The starting design is an antibody Fv directed at a DUF433 domain-containing protein from Brevundimonas sp. Its light chain lies along one target helix and the loop before it, while its heavy chain covers the following turn and helix. All structures and outcomes here come from computer modelling, so the effects are plausible predictions that no experiment has checked.

Target: MSELLTRVTIRPDQCGGRPCIRGLRMRVSDVLGMLAAGEAPAAILEHHPDLQPEDISACLAYAAREVDRAAAIPA

Starting design: VH: EVQLVESGGGLVQPKGSLKLSCAASGFTFTNHNMNWVRQAPGKGLEWVARINTKSDNYVTYYADSVKDRFTISRDDSQSMLYLQMNNLKTEDTAMYYCVRQPFNYWGQGTSVTVSS VL: DIQMTQSPASLSASVGETVTITCRASGNVAGIVAWFQQKQGKSPQLLVYNADRLADGVPSRFSGSGSGTQYSLKINSLQPEDFGSYYCQHSSRSSSTFGGGTKLEIK

A model of the two together, with the target as the first chain:
Amino acid sequence: MSELLTRVTIRPDQCGGRPCIRGLRMRVSDVLGMLAAGEAPAAILEHHPDLQPEDISACLAYAAREVDRAAAIPA
Amino acid sequence: EVQLVESGGGLVQPKGSLKLSCAASGFTFTNHNMNWVRQAPGKGLEWVARINTKSDNYVTYYADSVKDRFTISRDDSQSMLYLQMNNLKTEDTAMYYCVRQPFNYWGQGTSVTVSS
Amino acid sequence: DIQMTQSPASLSASVGETVTITCRASGNVAGIVAWFQQKQGKSPQLLVYNADRLADGVPSRFSGSGSGTQYSLKINSLQPEDFGSYYCQHSSRSSSTFGGGTKLEIK
Repeated sequence: MSELLTRVTIRPDQCGGRPCIRGLRMRVSDVLGMLAAGEAPAAILEHHPDLQPEDISACLAYAAREVDRAAAIPA
Repeated sequence: EVQLVESGGGLVQPKGSLKLSCAASGFTFTNHNMNWVRQAPGKGLEWVARINTKSDNYVTYYADSVKDRFTISRDDSQSMLYLQMNNLKTEDTAMYYCVRQPFNYWGQGTSVTVSS
Repeated sequence: DIQMTQSPASLSASVGETVTITCRASGNVAGIVAWFQQKQGKSPQLLVYNADRLADGVPSRFSGSGSGTQYSLKINSLQPEDFGSYYCQHSSRSSSTFGGGTKLEIK
């Protein structure tokens, strides 16, 4: 199991139960949306000092795994 | 404090040229993609151009309306953003804003008027 | 390029009312939508990004929502300082596109 993906947390009482980063109020989709909108990773980290470079990598790895997941085949 | 201060606007005749400048301070300029956005008098906002950081090889993007006439550039050592505008048309008349990605900081704008 | 069609073009409302401004994208923009406020004679200010996330310092009476091609900005309990123009925006790695704007006038 990738230690990188342990940075993604899912809790019912946080972020509306959506994937978040290390228990922060920042969703995985928020980081991915910033990247998709063309924001540079270095700028994201400067604007959000509670994020670490590995958090951005974790969001990308999580999304890659989610889109590659085959139905009914557990990891 | 994040500041973006545009300059270089003015009155210019059609087919003329003008170069706008934007002095940036209060943030790490080299970390940010930078944009120009314009607003014609009484009209809405129009994105003009973007230049990315050195880590992204300073790649540039342009709105179709200005492609091949405008050139965006930056000087990271002086924290300056530029817009070279050539072959100007009356429809280029606007307030031009310097904008830091992701559009959360805007300068006060510099006015460009293209008129005979 | 994505086009953003914003409605209404203008809107009048009283203080204390709730108003909604909508924006339709010409294709699926996957929630990559921002909203801006521009007061008369001033530069625009970011209100919402990623469809529903408030920018720092923005009052909670503002909210964004939507998915796919349909997005909205809602202003609850309208205040006098809220009048001005509002713009939606989609950005990608290679471009940005603004909606045509909505002028909000307070009665």

Residues are numbered sequentially along each chain, and antibody residues are marked heavy or light. Light D52 and R53 in CDR-L2 form salt bridges with target R27 and D30. Light I32, Y49, N50 and S91 cover the target's helical stretch from G33 to A37. Heavy N33, Q101 and P102 meet the target turn around G38, and heavy T28, N31, H32 and R100 supply hydrogen bonds to target E46 and H47.

The first round tries heavy N33I+P102E, which is predicted to bind much more weakly than the start. Heavy N33 in CDR-H1 hydrogen-bonds to the backbone of target G38, which an isoleucine side chain cannot do. Heavy P102 in CDR-H3 rests against target E39, where glutamate would bring like charges together. The variant cannot be placed reliably, and either mutation could be responsible.

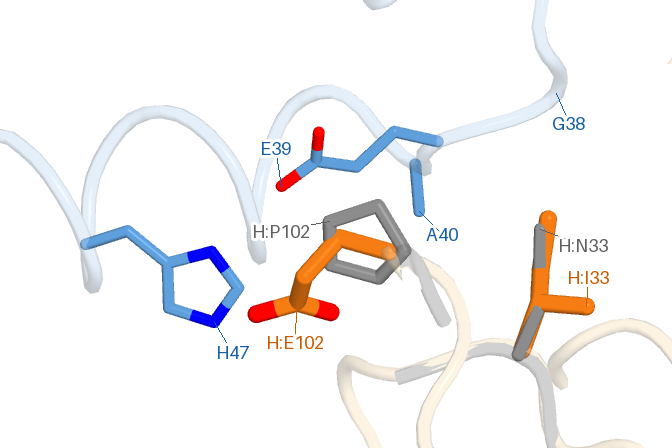
Heavy N33I+P102E is laid onto the earlier pose near target G38, E39, A40 and H47, with old side chains gray, new ones orange and target residues blue. The close-ups each come from a single predicted structure, whose polar contacts are dashed; a bond that most other predictions lack is treated as absent in the text.

Light Y49F+S91H is predicted to bind more weakly. Framework residue light Y49 lies against target M34, and phenylalanine, lacking the hydroxyl, only grazes it. In CDR-L3, light H91 keeps the serine's contact with target A37 and adds a hydrogen bond to its backbone. An extra hydrogen bond evidently does not guarantee a better design.

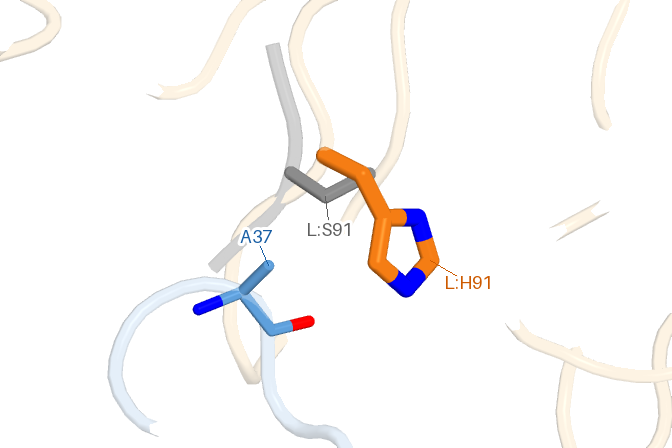
Light S91H is shown with target A37.

With light R93L, predicted binding is about unchanged. This CDR-L3 arginine only brushes target A36 and G38, and leucine does likewise while also reaching L35. The side chain seems to contribute little, and the start remains the running best.

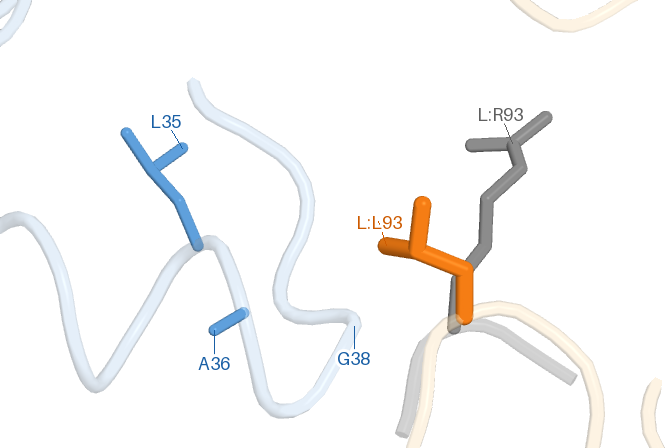
Light R93L is shown with target L35, A36 and G38.

Next comes light N50S, which is predicted to bind more tightly. The CDR-L2 asparagine hydrogen-bonds to the backbone of target D30 and presses against G33, whereas serine only skims R27 and D30. Elsewhere, heavy Q101 shifts from target G38 to E39, heavy P102 gains contact with H47, and light I32 loses A36 and A37. A smaller residue may let the Fv settle better against the helix. This design becomes the running best.

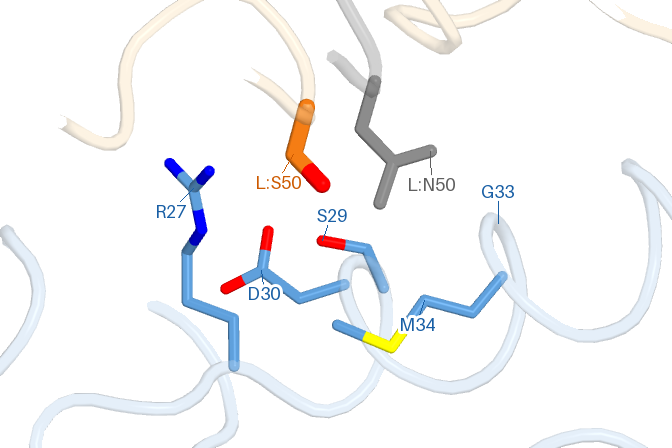
Light N50S is shown with target R27, S29, D30, G33 and M34.

Heavy N31I is predicted to bind much more weakly than the new running best. Isoleucine keeps this CDR-H1 position against target A42 but cannot reproduce the asparagine's hydrogen bond to E46. Heavy H32 switches its hydrogen bond from target H47 to E46, while heavy T28 and R100 lose theirs to E46 and H47, respectively. The amide appears to organize a wider polar network.

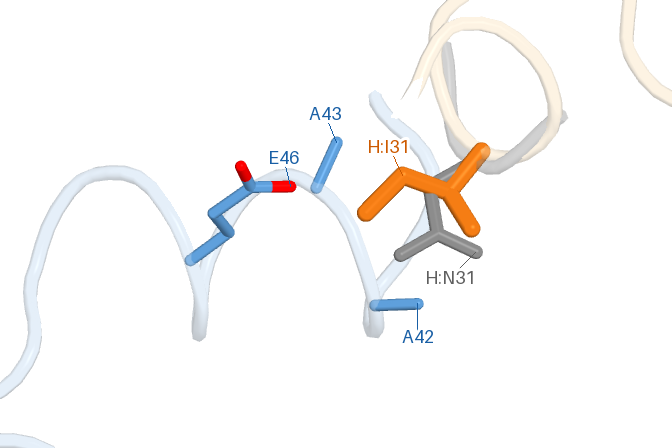
Heavy N31I is shown with target A42, A43 and E46.

For heavy Q101E+P102T, the prediction is much weaker binding. Heavy Q101 hydrogen-bonds to the backbone of target A37. Glutamate trades this for a bond to the A40 backbone and puts a negative charge beside E39. Threonine keeps the proline's contact with target E39 but loses H47. Repulsion and a looser CDR-H3 are both plausible causes.

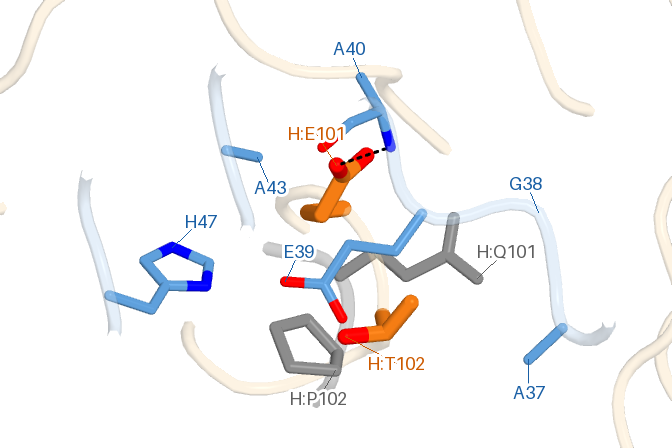
Heavy Q101E+P102T is shown with target A37, G38, E39, A40, A43 and H47.

Heavy N104Q + light S92I is also predicted to bind far more weakly. Both positions are peripheral: heavy 104 in CDR-H3 grazes target H47 before and after, and light 92 in CDR-L3 stays near A36 but leaves A37. The larger change is indirect, as heavy H32 and R100 lose their hydrogen bonds to target H47.

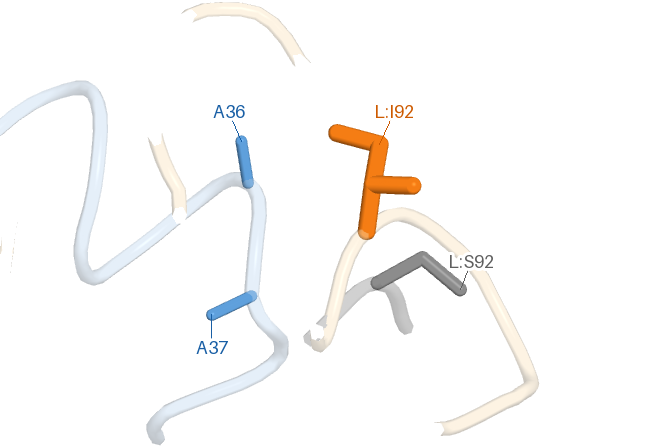
Light S92I is shown with target A36 and A37.

The model predicts much weaker binding for heavy N31H+P102D and finds no dependable placement for it. Histidine replaces the amide that bonds to target E46, and aspartate puts an acid where proline lay against E39 and H47. Their effects cannot be separated.

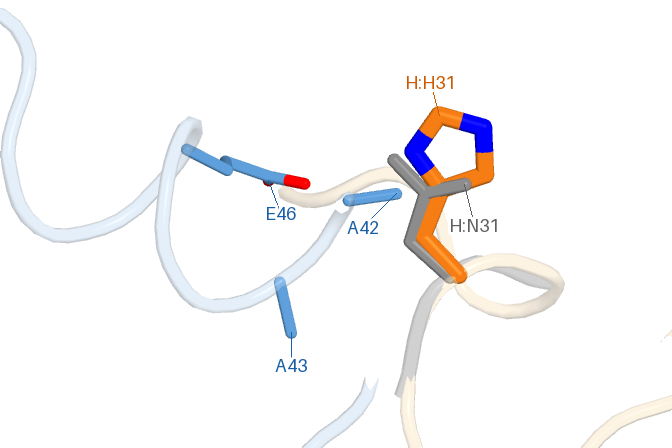
Heavy N31H is laid onto the earlier pose near target A42, A43 and E46.

Light R53D is predicted to bind far more weakly. The arginine hydrogen-bonds to the backbone of target R25, lies along M26 and forms a salt bridge with D30. Aspartate is much shorter and would probably repel D30. The model leaves the variant's position uncertain.

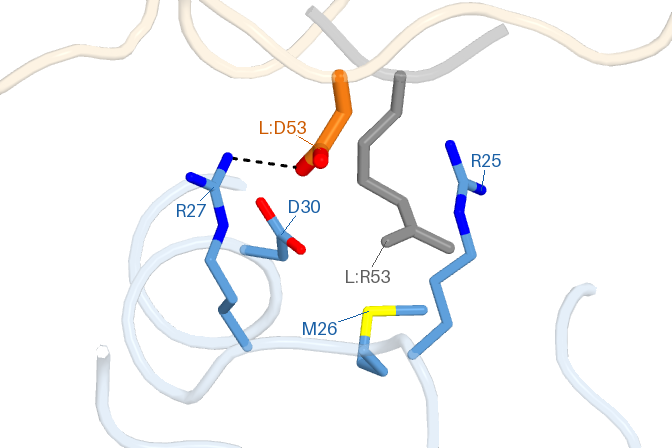
Light R53D is shown with target R25, M26, R27 and D30.

Combining heavy H32F + light I32A gives much weaker predicted binding, with no trustworthy pose. Heavy H32 sits against target A43 and E46 and hydrogen-bonds to H47, a bond that the phenylalanine ring cannot make. In CDR-L1, alanine removes most of the side chain covering target G33. Either loss could matter.

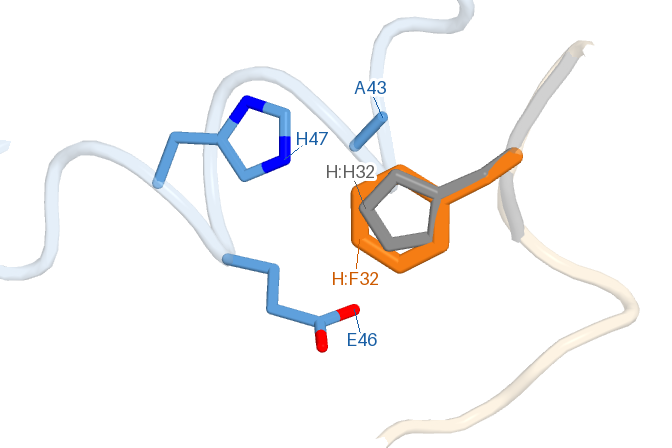
Heavy H32F is laid onto the earlier pose near target A43, E46 and H47.

Heavy N31W is predicted to bind much more weakly, and its placement is unresolved. A bulky indole replaces the small amide beside target A42 and E46. Together with the isoleucine and histidine variants, this suggests that the site needs both the compact shape and the hydrogen bonding of asparagine.

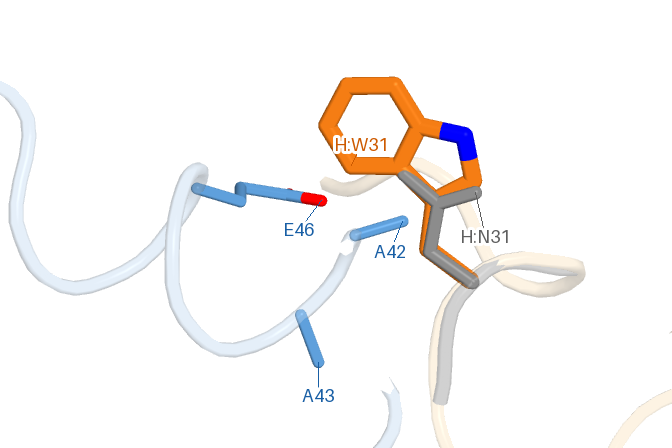
Heavy N31W is laid onto the earlier pose near target A42, A43 and E46.

A large fall in predicted binding follows heavy T28G + light S50T. Glycine keeps the backbone hydrogen bond from heavy 28 to target E46, though it may make CDR-H1 more flexible. Threonine's extra methyl brings light 50 back against target G33, where asparagine sat. Crowding is possible, but the contacts do not clearly explain so large a loss.

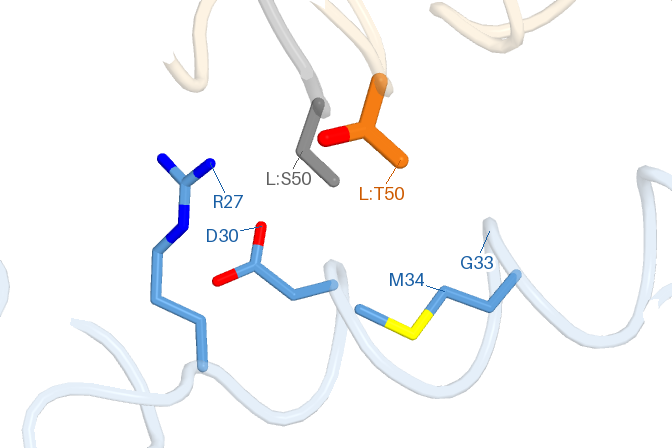
Light S50T is shown with target R27, D30, G33 and M34.

On its own, light I32K is predicted to bind far more weakly, and no reliable pose emerges. Isoleucine covers target G33 on a helix face lined with alanines. A long, charged lysine probably finds no partner on this nonpolar patch.

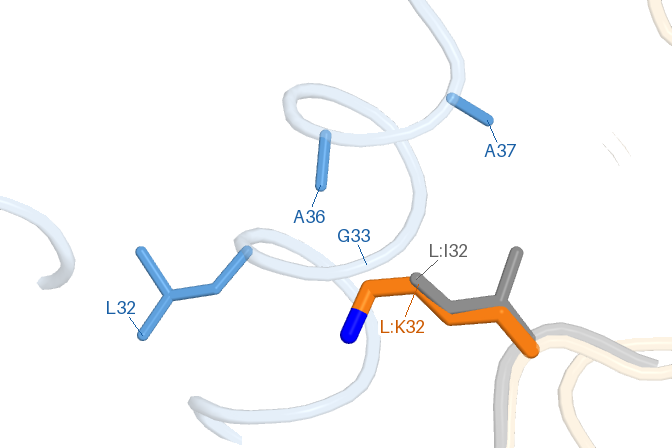
Light I32K is laid onto the earlier pose near target L32, G33, A36 and A37.

Light R53Y is likewise predicted to bind much more weakly. Tyrosine keeps the contact with target M26 but loses the salt bridge to D30 and the hydrogen bond to R25. Across the interface, heavy N104 replaces heavy H32 in bonding to target H47. As with aspartate, the likely lesson is that this site needs the arginine's reach and positive charge.

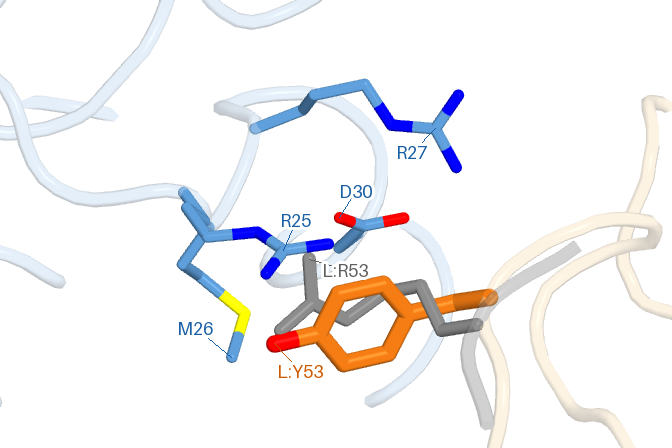
Light R53Y is shown with target R25, M26, R27 and D30.

Heavy R100L + light I32V is predicted to bind more tightly. Leucine gives up the arginine's hydrogen bond to target H47 and scarcely reaches that residue, but heavy N104 now bonds to it. Valine still covers target G33 and also meets A37, while heavy P102 loses contact with E39. The shorter valine may fit the flat helix face better, although neither mutation is tested alone. Both are carried into the running best.

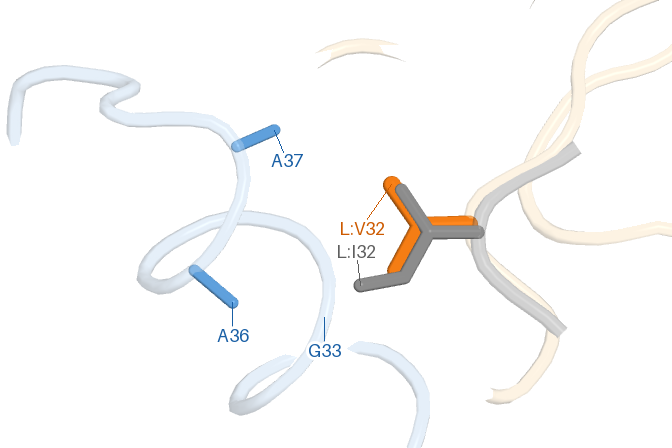
Light I32V is shown with target G33, A36 and A37.

Against this design, light D52L is predicted to bind much more weakly and cannot be positioned with confidence. Leucine removes the aspartate's salt bridge with target R27. That pairing seems to outweigh any cost of having an acid near target D30.

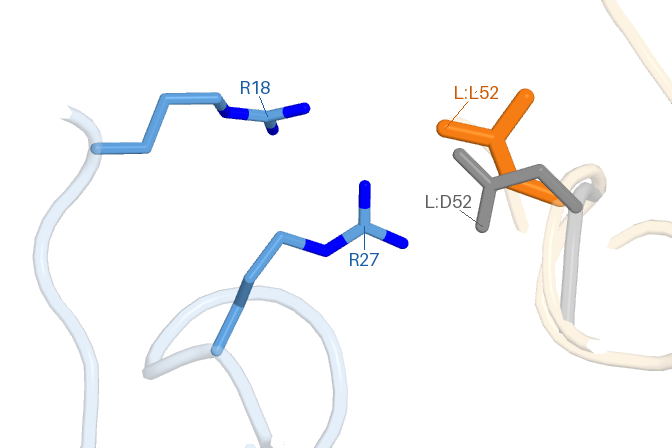
Light D52L is laid onto the earlier pose near target R18 and R27.

Light S50F+R93N is predicted to bind far more weakly. Phenylalanine presses against target G33, where serine left room. Light R93, which by now has a backbone-to-backbone hydrogen bond with target A36, loses it as asparagine, and heavy N104 loses its bond to H47. Bulk at light 50 would fit the earlier pattern, but this pair does not isolate it.

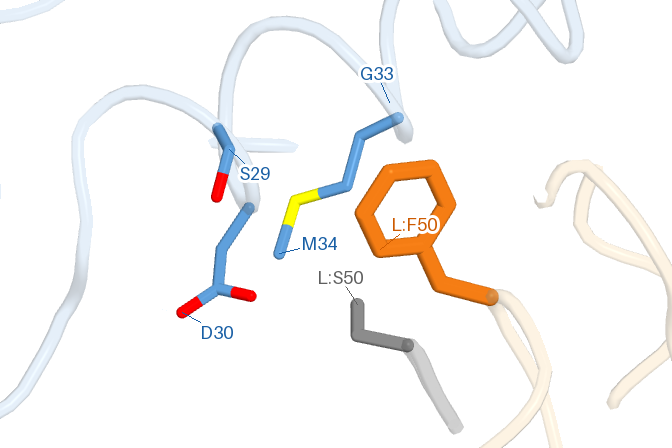
Light S50F is shown with target S29, D30, G33 and M34.

The best design overall carries heavy R100L and light I32V+N50S. It is predicted to bind much more tightly than the start, with a confidently modelled interface.

Final design: VH: EVQLVESGGGLVQPKGSLKLSCAASGFTFTNHNMNWVRQAPGKGLEWVARINTKSDNYVTYYADSVKDRFTISRDDSQSMLYLQMNNLKTEDTAMYYCVLQPFNYWGQGTSVTVSS VL: DIQMTQSPASLSASVGETVTITCRASGNVAGVVAWFQQKQGKSPQLLVYSADRLADGVPSRFSGSGSGTQYSLKINSLQPEDFGSYYCQHSSRSSSTFGGGTKLEIK

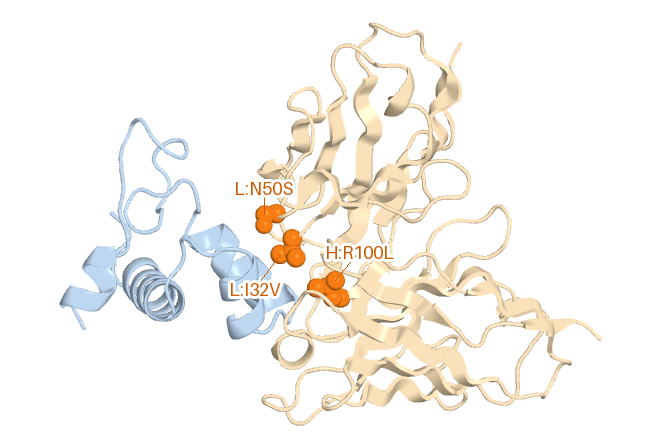
The final complex is shown with the target pale blue, the binder pale orange and the side chains that differ from the start as orange spheres.

For this target, the predictions favor complementary charges at one end of the interface: aspartate at light 52 for target R27, and arginine at light 53 for target D30 and the R25 backbone. Along the helix from target G33 to A37, they favor compact side chains, with serine at light 50 and a small hydrophobic valine at light 32, while light Y49 covers M34.

At the other end, they favor neutral hydrogen-bonding residues: heavy T28 and N31 for target E46, heavy H32 and N104 for H47, and heavy N33 and Q101 for the backbone of the turn. Of these, only heavy N31 is tested on its own. Heavy 100 can be leucine, at least alongside light V32. The predictions argue against breaking either salt bridge, replacing heavy N31, or putting lysine at light 32. Less directly, they also discourage bulk at light 50 and acids at heavy 101 or 102, beside target E39.